# Worked problems in minibinder design against a PadR-type transcription regulator

The target is the PadR N-terminal domain-containing transcription regulator from a Thermoprotei archaeon.

Target sequence: MVAMVKPREMLRILVLSVIATGEAHGYEVRNRISQLTEEQVKLSPGILYPLLLILRREGLIEVVKEYKEGRRKKVYRLTLKGREYLTPRLPIVVRTLRRVADFLERVHELLEEGESAEAAYREILLHEREVLLDLKKRIERRIEAIDQLVSGEE

Starting minibinder, the first working design: SREELRDELERAYRRFEAGETSERDAEEGFAFIIARVAPEESMDASEELFDPLVDALKAGDPEAFRRAIQ

Backbone model:
């Protein structure tokens, strides 16, 4: 797999994850997201409900109960297909969010030190360069190890 | 309004027929159009409008689509 980590994909994963922790009406999904973010993120009905329609049509969630008294309410749960969709994608989203959070924290630290935005950006690029160099070394070591194994098996 | 809803859904369908959008993009467009027009208290009933539109789209049946938006 390699699901692209687009803003909408992150939102889909968030909604699916909330439903995965327990069956929910649409308004409960909104409330749980609001609670998770200490009221900093609220999904409008104009965003959430299209996602619910689409996710249900894709077979990732299903309606398990419907209340018709007063305002219509549908309770959704994650399907097996939804679980299979979420499982490989969740670690990728988590890793991406952690990288964004680390970046933002670094920017905050540099701004509190009174450094220019230019200096802060330069330090962030230098940090990323070091991460890439470390990855490059690990890749090179693995290739060398494979080369030795193939050569020794001849 | 209902007339505005029909106009927007028809425009989205025509864009799909013209090849300007994929089938998936058209389906998503229908969902967002419905959600923008539907009052919050009736959003859970939106499936009754959405599903026939998608069924008509997948069947390549413009007449079924026209019936569904009425």

All structures and binding outcomes here are computed, the outcomes from a model's own scoring of the interface; nothing has been measured.

## 1. S46Q

Problem: Position 46 is on the binder's helix 3. State whether the substitution S46Q is favourable or unfavourable for binding.

Solution: Neither; it is predicted to be neutral, and the working design stays as it is. S46 packs against the target's L53. Q46 only grazes L53 and Y49, while the binder's M43 picks up the target's L52 and Y76. The likely reason is that glutamine's extra length brings no firm new contact of its own, so little changes overall.

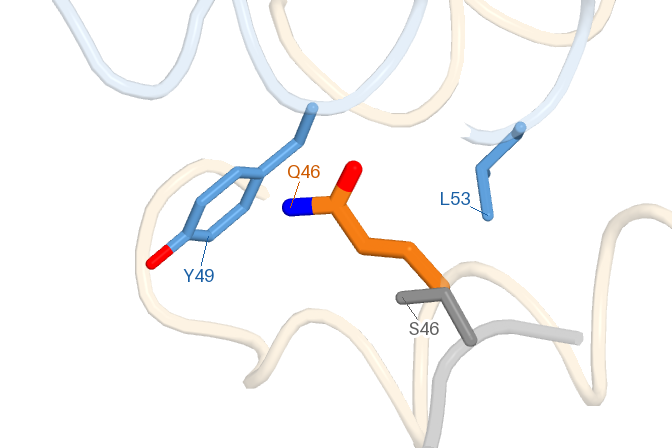
Close-up of S46Q with the old side chain in gray, the new one in orange and the target's Y49 and L53 in blue. The close-ups each come from a single predicted structure, whose polar contacts are dashed; only those that persist from model to model count as bonds in the text.

## 2. D51E

Problem: D51 is on the binder's helix 3. Is D51E, which keeps the negative charge, deleterious to binding of the target?

Solution: Yes, the model expects it to be deleterious, and the working design is kept. D51 forms salt bridges with the target's R56 and R57. For the mutant, the model cannot place the interface with confidence, so the fate of those bridges is unknown. Since the charge is unchanged, the longer glutamate side chain may be what fits less well between the two arginines.

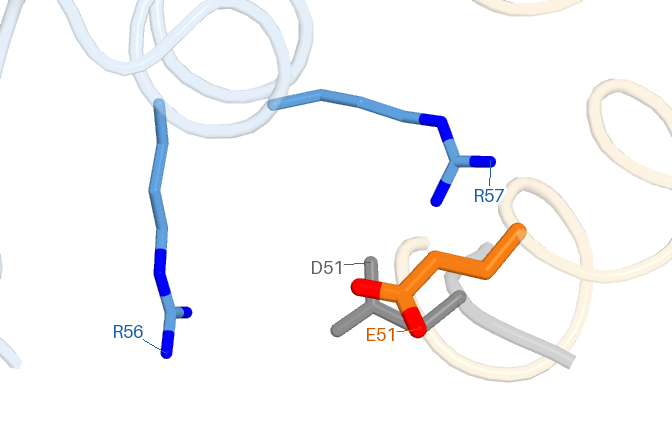
Close-up of D51E with the target's R56 and R57.

## 3. D55R

Problem: One helical turn further along helix 3 is the binder's D55. Should I prioritize D55R when choosing which binders to make?

Solution: No, deprioritize it; predicted binding falls by a large margin, and the working design does not change. D55 makes a salt bridge with the target's R57. Arginine reverses the charge, so the probable cause is that attraction gives way to repulsion between two positive groups. No reliable pose is available to show where R55 goes.

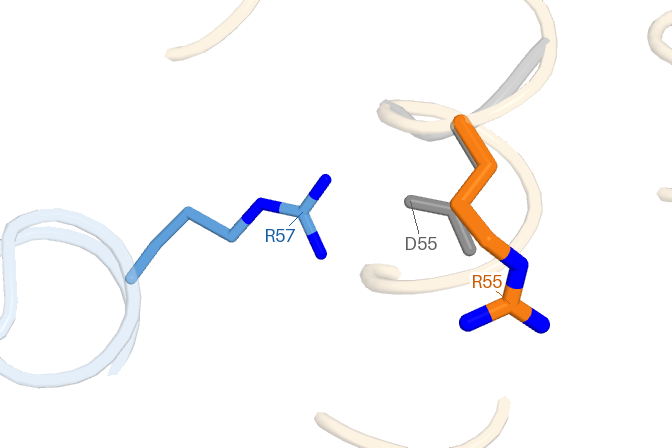
Close-up of D55R, laid onto the earlier design's pose, with the target's R57.

## 4. D55Y

Problem: The same position can take an aromatic residue instead. Could D55Y give the binder a tighter hold on the target?

Solution: No, a looser hold is predicted, though the drop is smaller than with D55R. The working design is retained. Tyrosine is neutral, so it cannot replace the salt bridge from D55 to the target's R57, and that loss probably matters more than any gain from its ring. The modelled pose is again too uncertain to show new contacts.

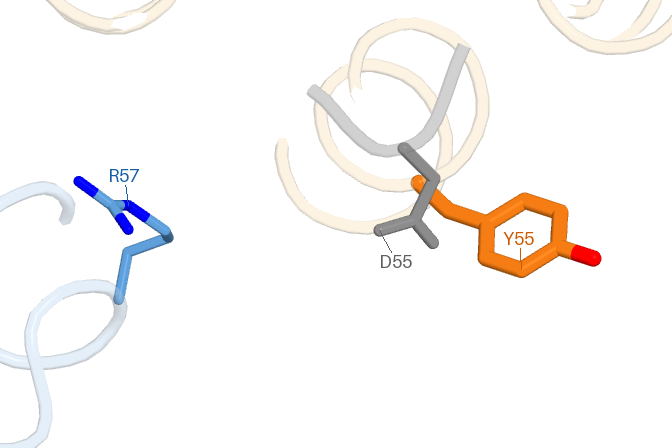
Close-up of D55Y with the target's R57.

## 5. P52A

Problem: P52 is on the binder's helix 3 but has no steady contact with the target. Does P52A leave binding intact?

Solution: Yes, and it is predicted to improve it, so P52A is carried into the working design. A52 does not touch the target either. The differences lie nearby: the binder's M43 now packs on the target's K74 and F50 on I54, while D44 no longer packs on R72. These shifts suggest an indirect effect, but the contacts alone don't explain the gain.

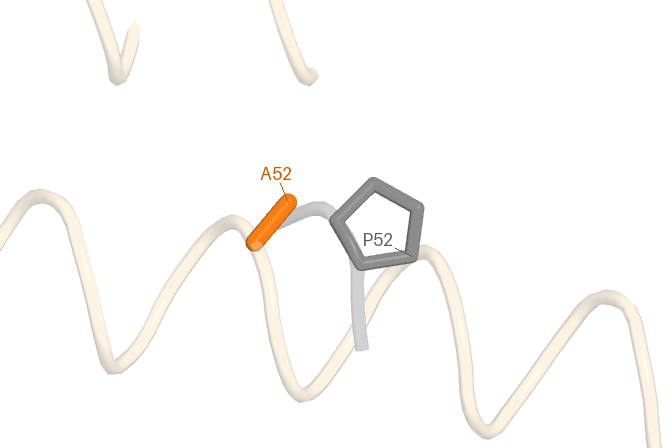
Close-up of P52A, where no target residue is close enough to be drawn.

## 6. P39V/M43I/E47Q/F50R

Problem: This mutant changes one loop residue, P39, and three on the binder's helix 3. True or false: with P39V/M43I/E47Q/F50R, the binder no longer binds the target as well as the working design.

Solution: True; it is predicted to bind far less well, and the working design stands. E47 makes salt bridges with the target's R56 and K74, F50 packs on L53, I54 and R57, and M43 packs on L53 and K74. P39 has no steady contact. E47Q gives up a negative charge and F50R puts a positive one near R57, so poorer charge matching is a plausible reason. With four substitutions and no confident pose, the blame cannot be divided.

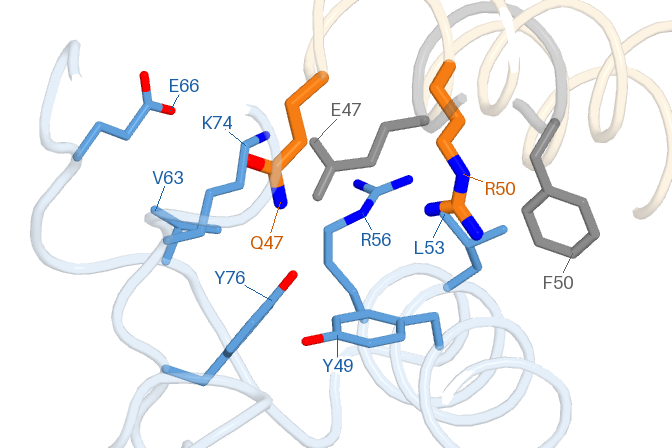
Close-up of E47Q and F50R, laid onto the earlier design's pose, with the target's Y49, L53, R56, V63, E66, K74 and Y76.

## 7. E20F/F32E/P39K/M43E

Problem: Here two loop residues, E20 and P39, change along with F32 on helix 2 and M43 on helix 3. State whether E20F/F32E/P39K/M43E is favourable or unfavourable for binding.

Solution: Unfavourable, by the model's estimate, so the working design is unchanged. E43 gains hydrogen bonds with the target's K74, through both its side chain and its backbone, but loses M43's packing on L53. E32 still touches P50, as F32 did. Positions 20 and 39 have no steady contact before or after. Perhaps a charged group at 32 sits poorly beside nonpolar P50, but the set does not isolate any one substitution.

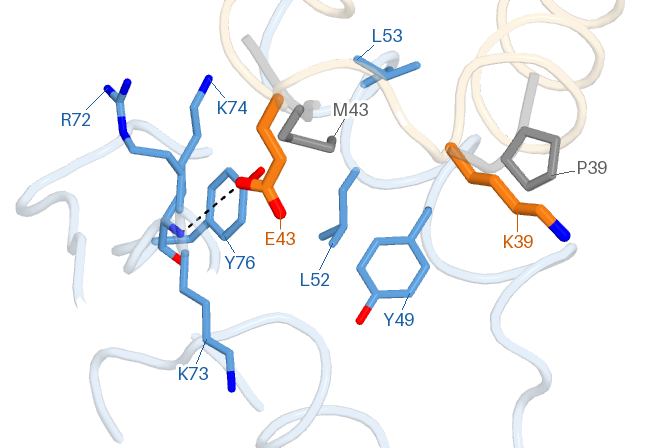
Close-up of M43E and P39K with the target's Y49, L52, L53, R72, K73, K74 and Y76.

## 8. E27M

Problem: E27 is on the binder's helix 2 and makes no steady contact. Is E27M deleterious to binding of the target?

Solution: No; it is predicted to be advantageous, and E27M joins the working design. M27 lightly touches the target's I54, R57 and E58, and the binder's F32 now also packs on L51. A likely reason is that methionine, being nonpolar, can rest near I54 without bringing a negative charge close to E58.

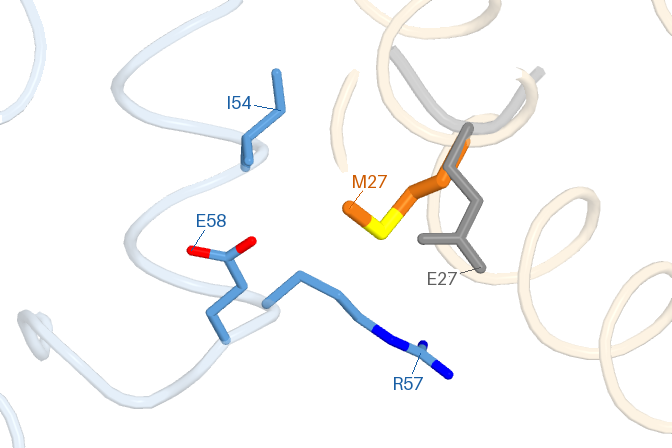
Close-up of E27M with the target's I54, R57 and E58.

## 9. A31V/F32H/M43N/D55S

Problem: Two of these positions are on the binder's helix 2 and two on helix 3. Should I prioritize A31V/F32H/M43N/D55S when choosing which binders to make?

Solution: No, deprioritize it; predicted binding drops sharply, and the working design remains. A31 and F32 both pack on the target's P50 and I54, with A31 also on L53 and F32 on L51. M43 packs on L53 and K74, and D55 pairs with R57. The mutant swaps two nonpolar side chains for polar ones and removes D55's charge, which may weaken both kinds of contact. The pose is unreliable and the individual shares are unknown.

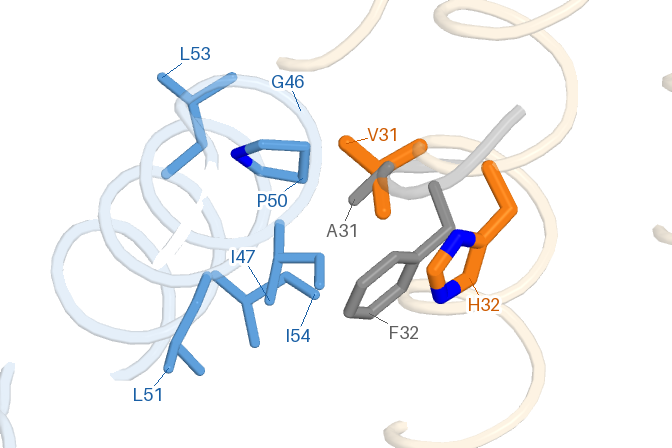
Close-up of A31V and F32H with the target's G46, I47, P50, L51, L53 and I54.

## 10. S46Q, in the current working design

Problem: The working design now carries P52A and E27M. Could S46Q give the binder a tighter hold on the target in this setting?

Solution: No, the hold is predicted to stay similar, and S46 is kept. Q46 loses S46's packing on the target's L53. Elsewhere, the binder's R24 gains a salt bridge with E9 and M27 packs on R57, while M43 and E47 stop packing on K74. These gains and losses may roughly cancel.

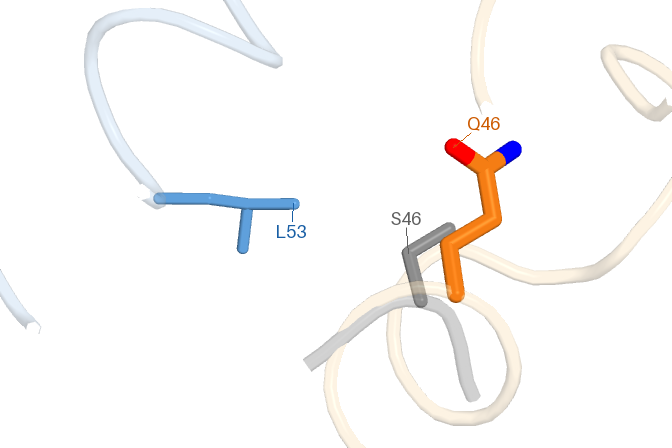
Close-up of S46Q with the target's L53.

## 11. F32Y/M43I/D51W/V54I

Problem: One helix 2 residue and three helix 3 residues change together. Does F32Y/M43I/D51W/V54I leave binding intact?

Solution: No, it is predicted to impair binding badly, and the working design is not altered. F32 packs on the target's P50, L51 and I54, M43 on L53 and K74, and V54 on R57, while D51 bridges to R56 and R57. D51W replaces a small negative side chain with a bulky neutral one, a plausible source of harm. Still, no confident pose exists, and the four effects cannot be separated.

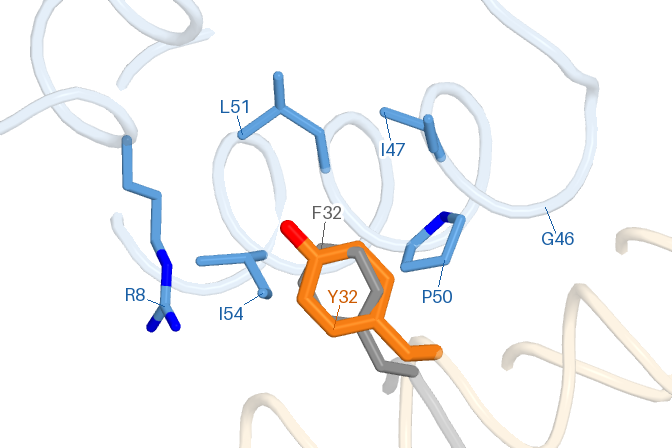
Close-up of F32Y with the target's R8, G46, I47, P50, L51 and I54.

## 12. E41M/M43F/S46Q/A64G

Problem: This mutant alters loop residue E41, helix 3 residues M43 and S46, and A64 on helix 4. True or false: with E41M/M43F/S46Q/A64G, the binder no longer binds the target as well as the working design.

Solution: False; it is predicted to bind better, and all four substitutions enter the working design. F43 packs on the target's Y49 and L53, where M43 packed on L53 and K74. Q46 only skims L53, and positions 41 and 64 have no steady contact before or after. The binder's M27 now packs on R57 and F32 reaches I47. The aromatic F43 beside Y49 may help, but it was not tested alone. S46Q was neutral by itself in two backgrounds.

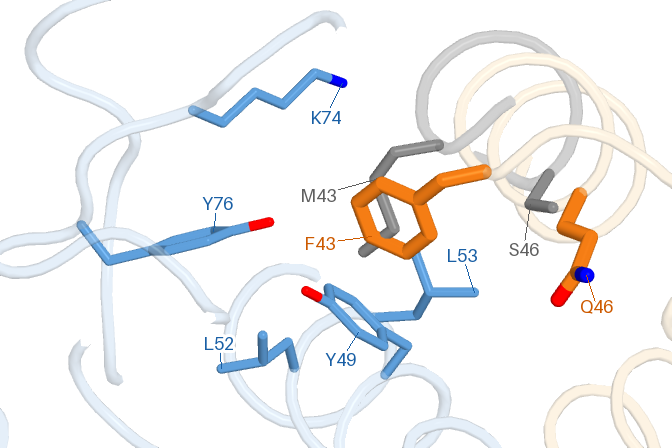
Close-up of M43F and S46Q with the target's Y49, L52, L53, K74 and Y76.

## 13. M27L/F32Y/E47K/F50L

Problem: Two substitutions fall on helix 2 and two on helix 3. State whether M27L/F32Y/E47K/F50L is favourable or unfavourable for binding.

Solution: Strongly unfavourable, according to the prediction, so the working design is kept. E47 makes salt bridges with the target's R56 and K74, and lysine there would set positive against positive, a likely contributor. M27 packs on R57 and E58, F32 on a patch including I47, P50 and L51, and F50 on L53, I54 and R57. Without a confident pose, none of the four can be singled out.

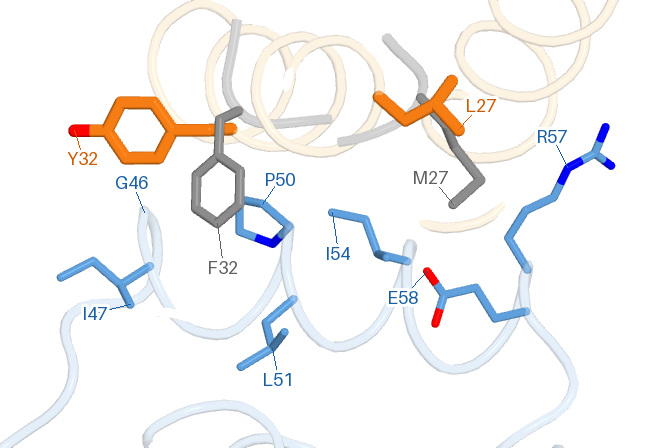
Close-up of F32Y and M27L with the target's G46, I47, P50, L51, I54, R57 and E58.

## 14. A31E/F32L/F50W/D51N

Problem: Again the changes are split between the binder's helix 2 and helix 3. Is A31E/F32L/F50W/D51N deleterious to binding of the target?

Solution: Yes, severely deleterious in the model's view, and the working design carries on. A31 packs on the target's P50 and I54, so A31E would bring a charge to a nonpolar spot, while D51N removes the charge that pairs with R56 and R57. Either could plausibly hurt. F32 and F50 also change, and the uncertain pose leaves the causes tangled.

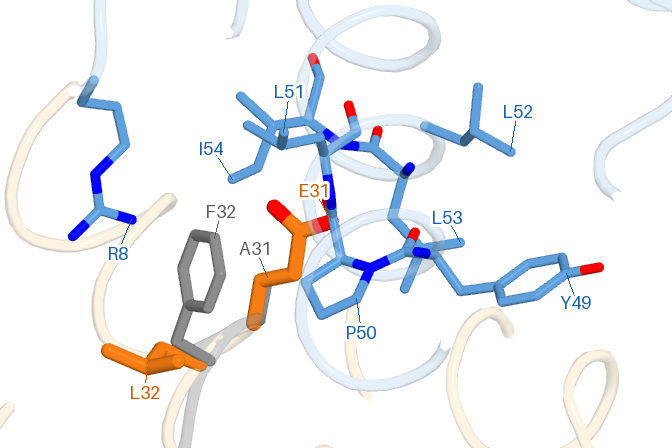
Close-up of F32L and A31E, laid onto the earlier design's pose, with the target's R8, Y49, P50, L51, L52, L53 and I54.

## 15. F32Y

Problem: This mutant makes a single change on the binder's helix 2, adding one hydroxyl group to F32. Should I prioritize F32Y when choosing which binders to make?

Solution: No, deprioritize it; predicted binding falls, and F32 stays in the working design. F32 packs on the target's R8, I47, P50, L51 and I54. Y32 keeps R8, P50 and I54 but loses I47 and L51. The added polar group probably suits this largely nonpolar patch less well.

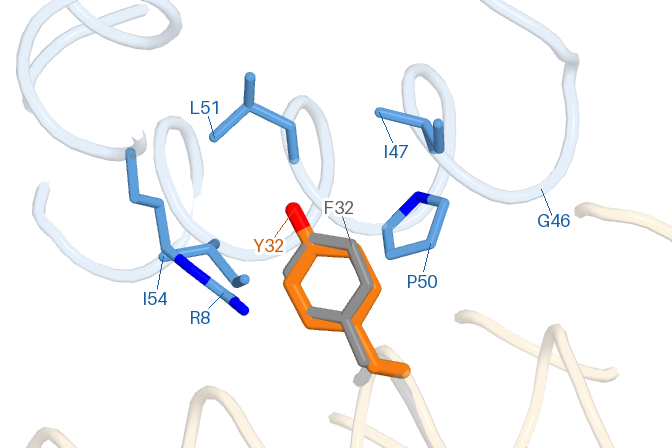
Close-up of F32Y with the target's R8, G46, I47, P50, L51 and I54.

## 16. F50L

Problem: F50 is on the binder's helix 3. Could F50L, which stays nonpolar, give the binder a tighter hold on the target?

Solution: No, a much looser hold is predicted, and the working design keeps F50. F50 packs on the target's L53, I54 and R57; L50 keeps only L53. On helix 2, the binder's R24 loses its salt bridge with E58 and M27 its packing there. Leucine is smaller and lacks a ring, which probably explains the lost packing.

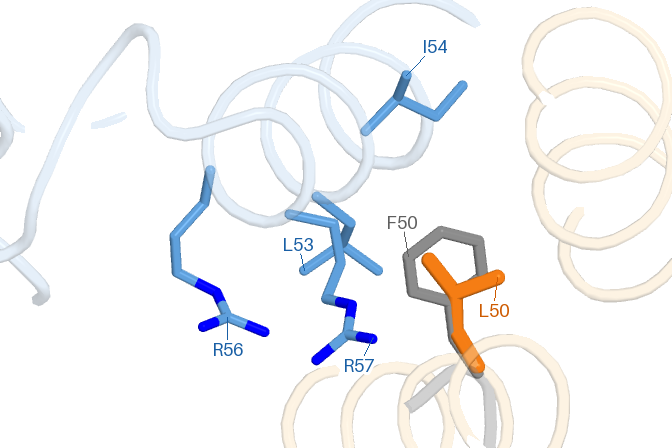
Close-up of F50L with the target's L53, I54, R56 and R57.

The overall best design carries P52A, E27M and E41M/M43F/S46Q/A64G, and is predicted to bind far better than the starting one.

Final design: SREELRDELERAYRRFEAGETSERDAMEGFAFIIARVAPEMSFDAQEELFDALVDALKAGDPEGFRRAIQ

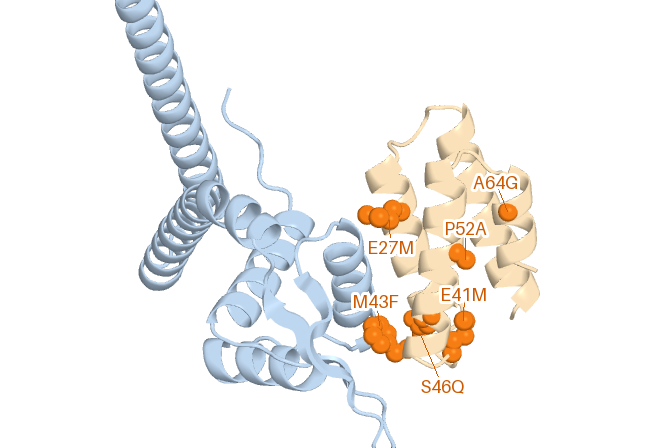
The whole final complex, with the target in pale blue, the binder in pale orange and the side chains that differ from the start as orange spheres.

## What this target wants from a binder

The predictions favor a binder that covers a nonpolar patch and answers the positive charges beside it. The patch includes the target's I47, P50, L51, L53 and I54. Phenylalanine is favored at binder positions 32 and 50: F32Y and F50L each lose contacts and predicted binding when tried alone. A31 also packs here, and its larger or charged replacements appeared only in failing groups, so keeping it small is a cautious choice.

Next to the patch, the target's R56, R57 and K74 call for negative side chains. Aspartate is favored at 51, where even glutamate does worse, and at 55, where arginine and tyrosine both do. E47 pairs with R56 and K74, but its replacements were tested only in groups.

At the edges, methionine is favored at 27 and alanine at 52, the latter for reasons the contacts don't show. Phenylalanine at 43 looks promising but arrived with three other changes. Position 46 accepts serine or glutamine about equally.

What the predictions advise against is placing positive charge opposite the target's arginines, adding polarity to the aromatic at 32, or trimming the one at 50.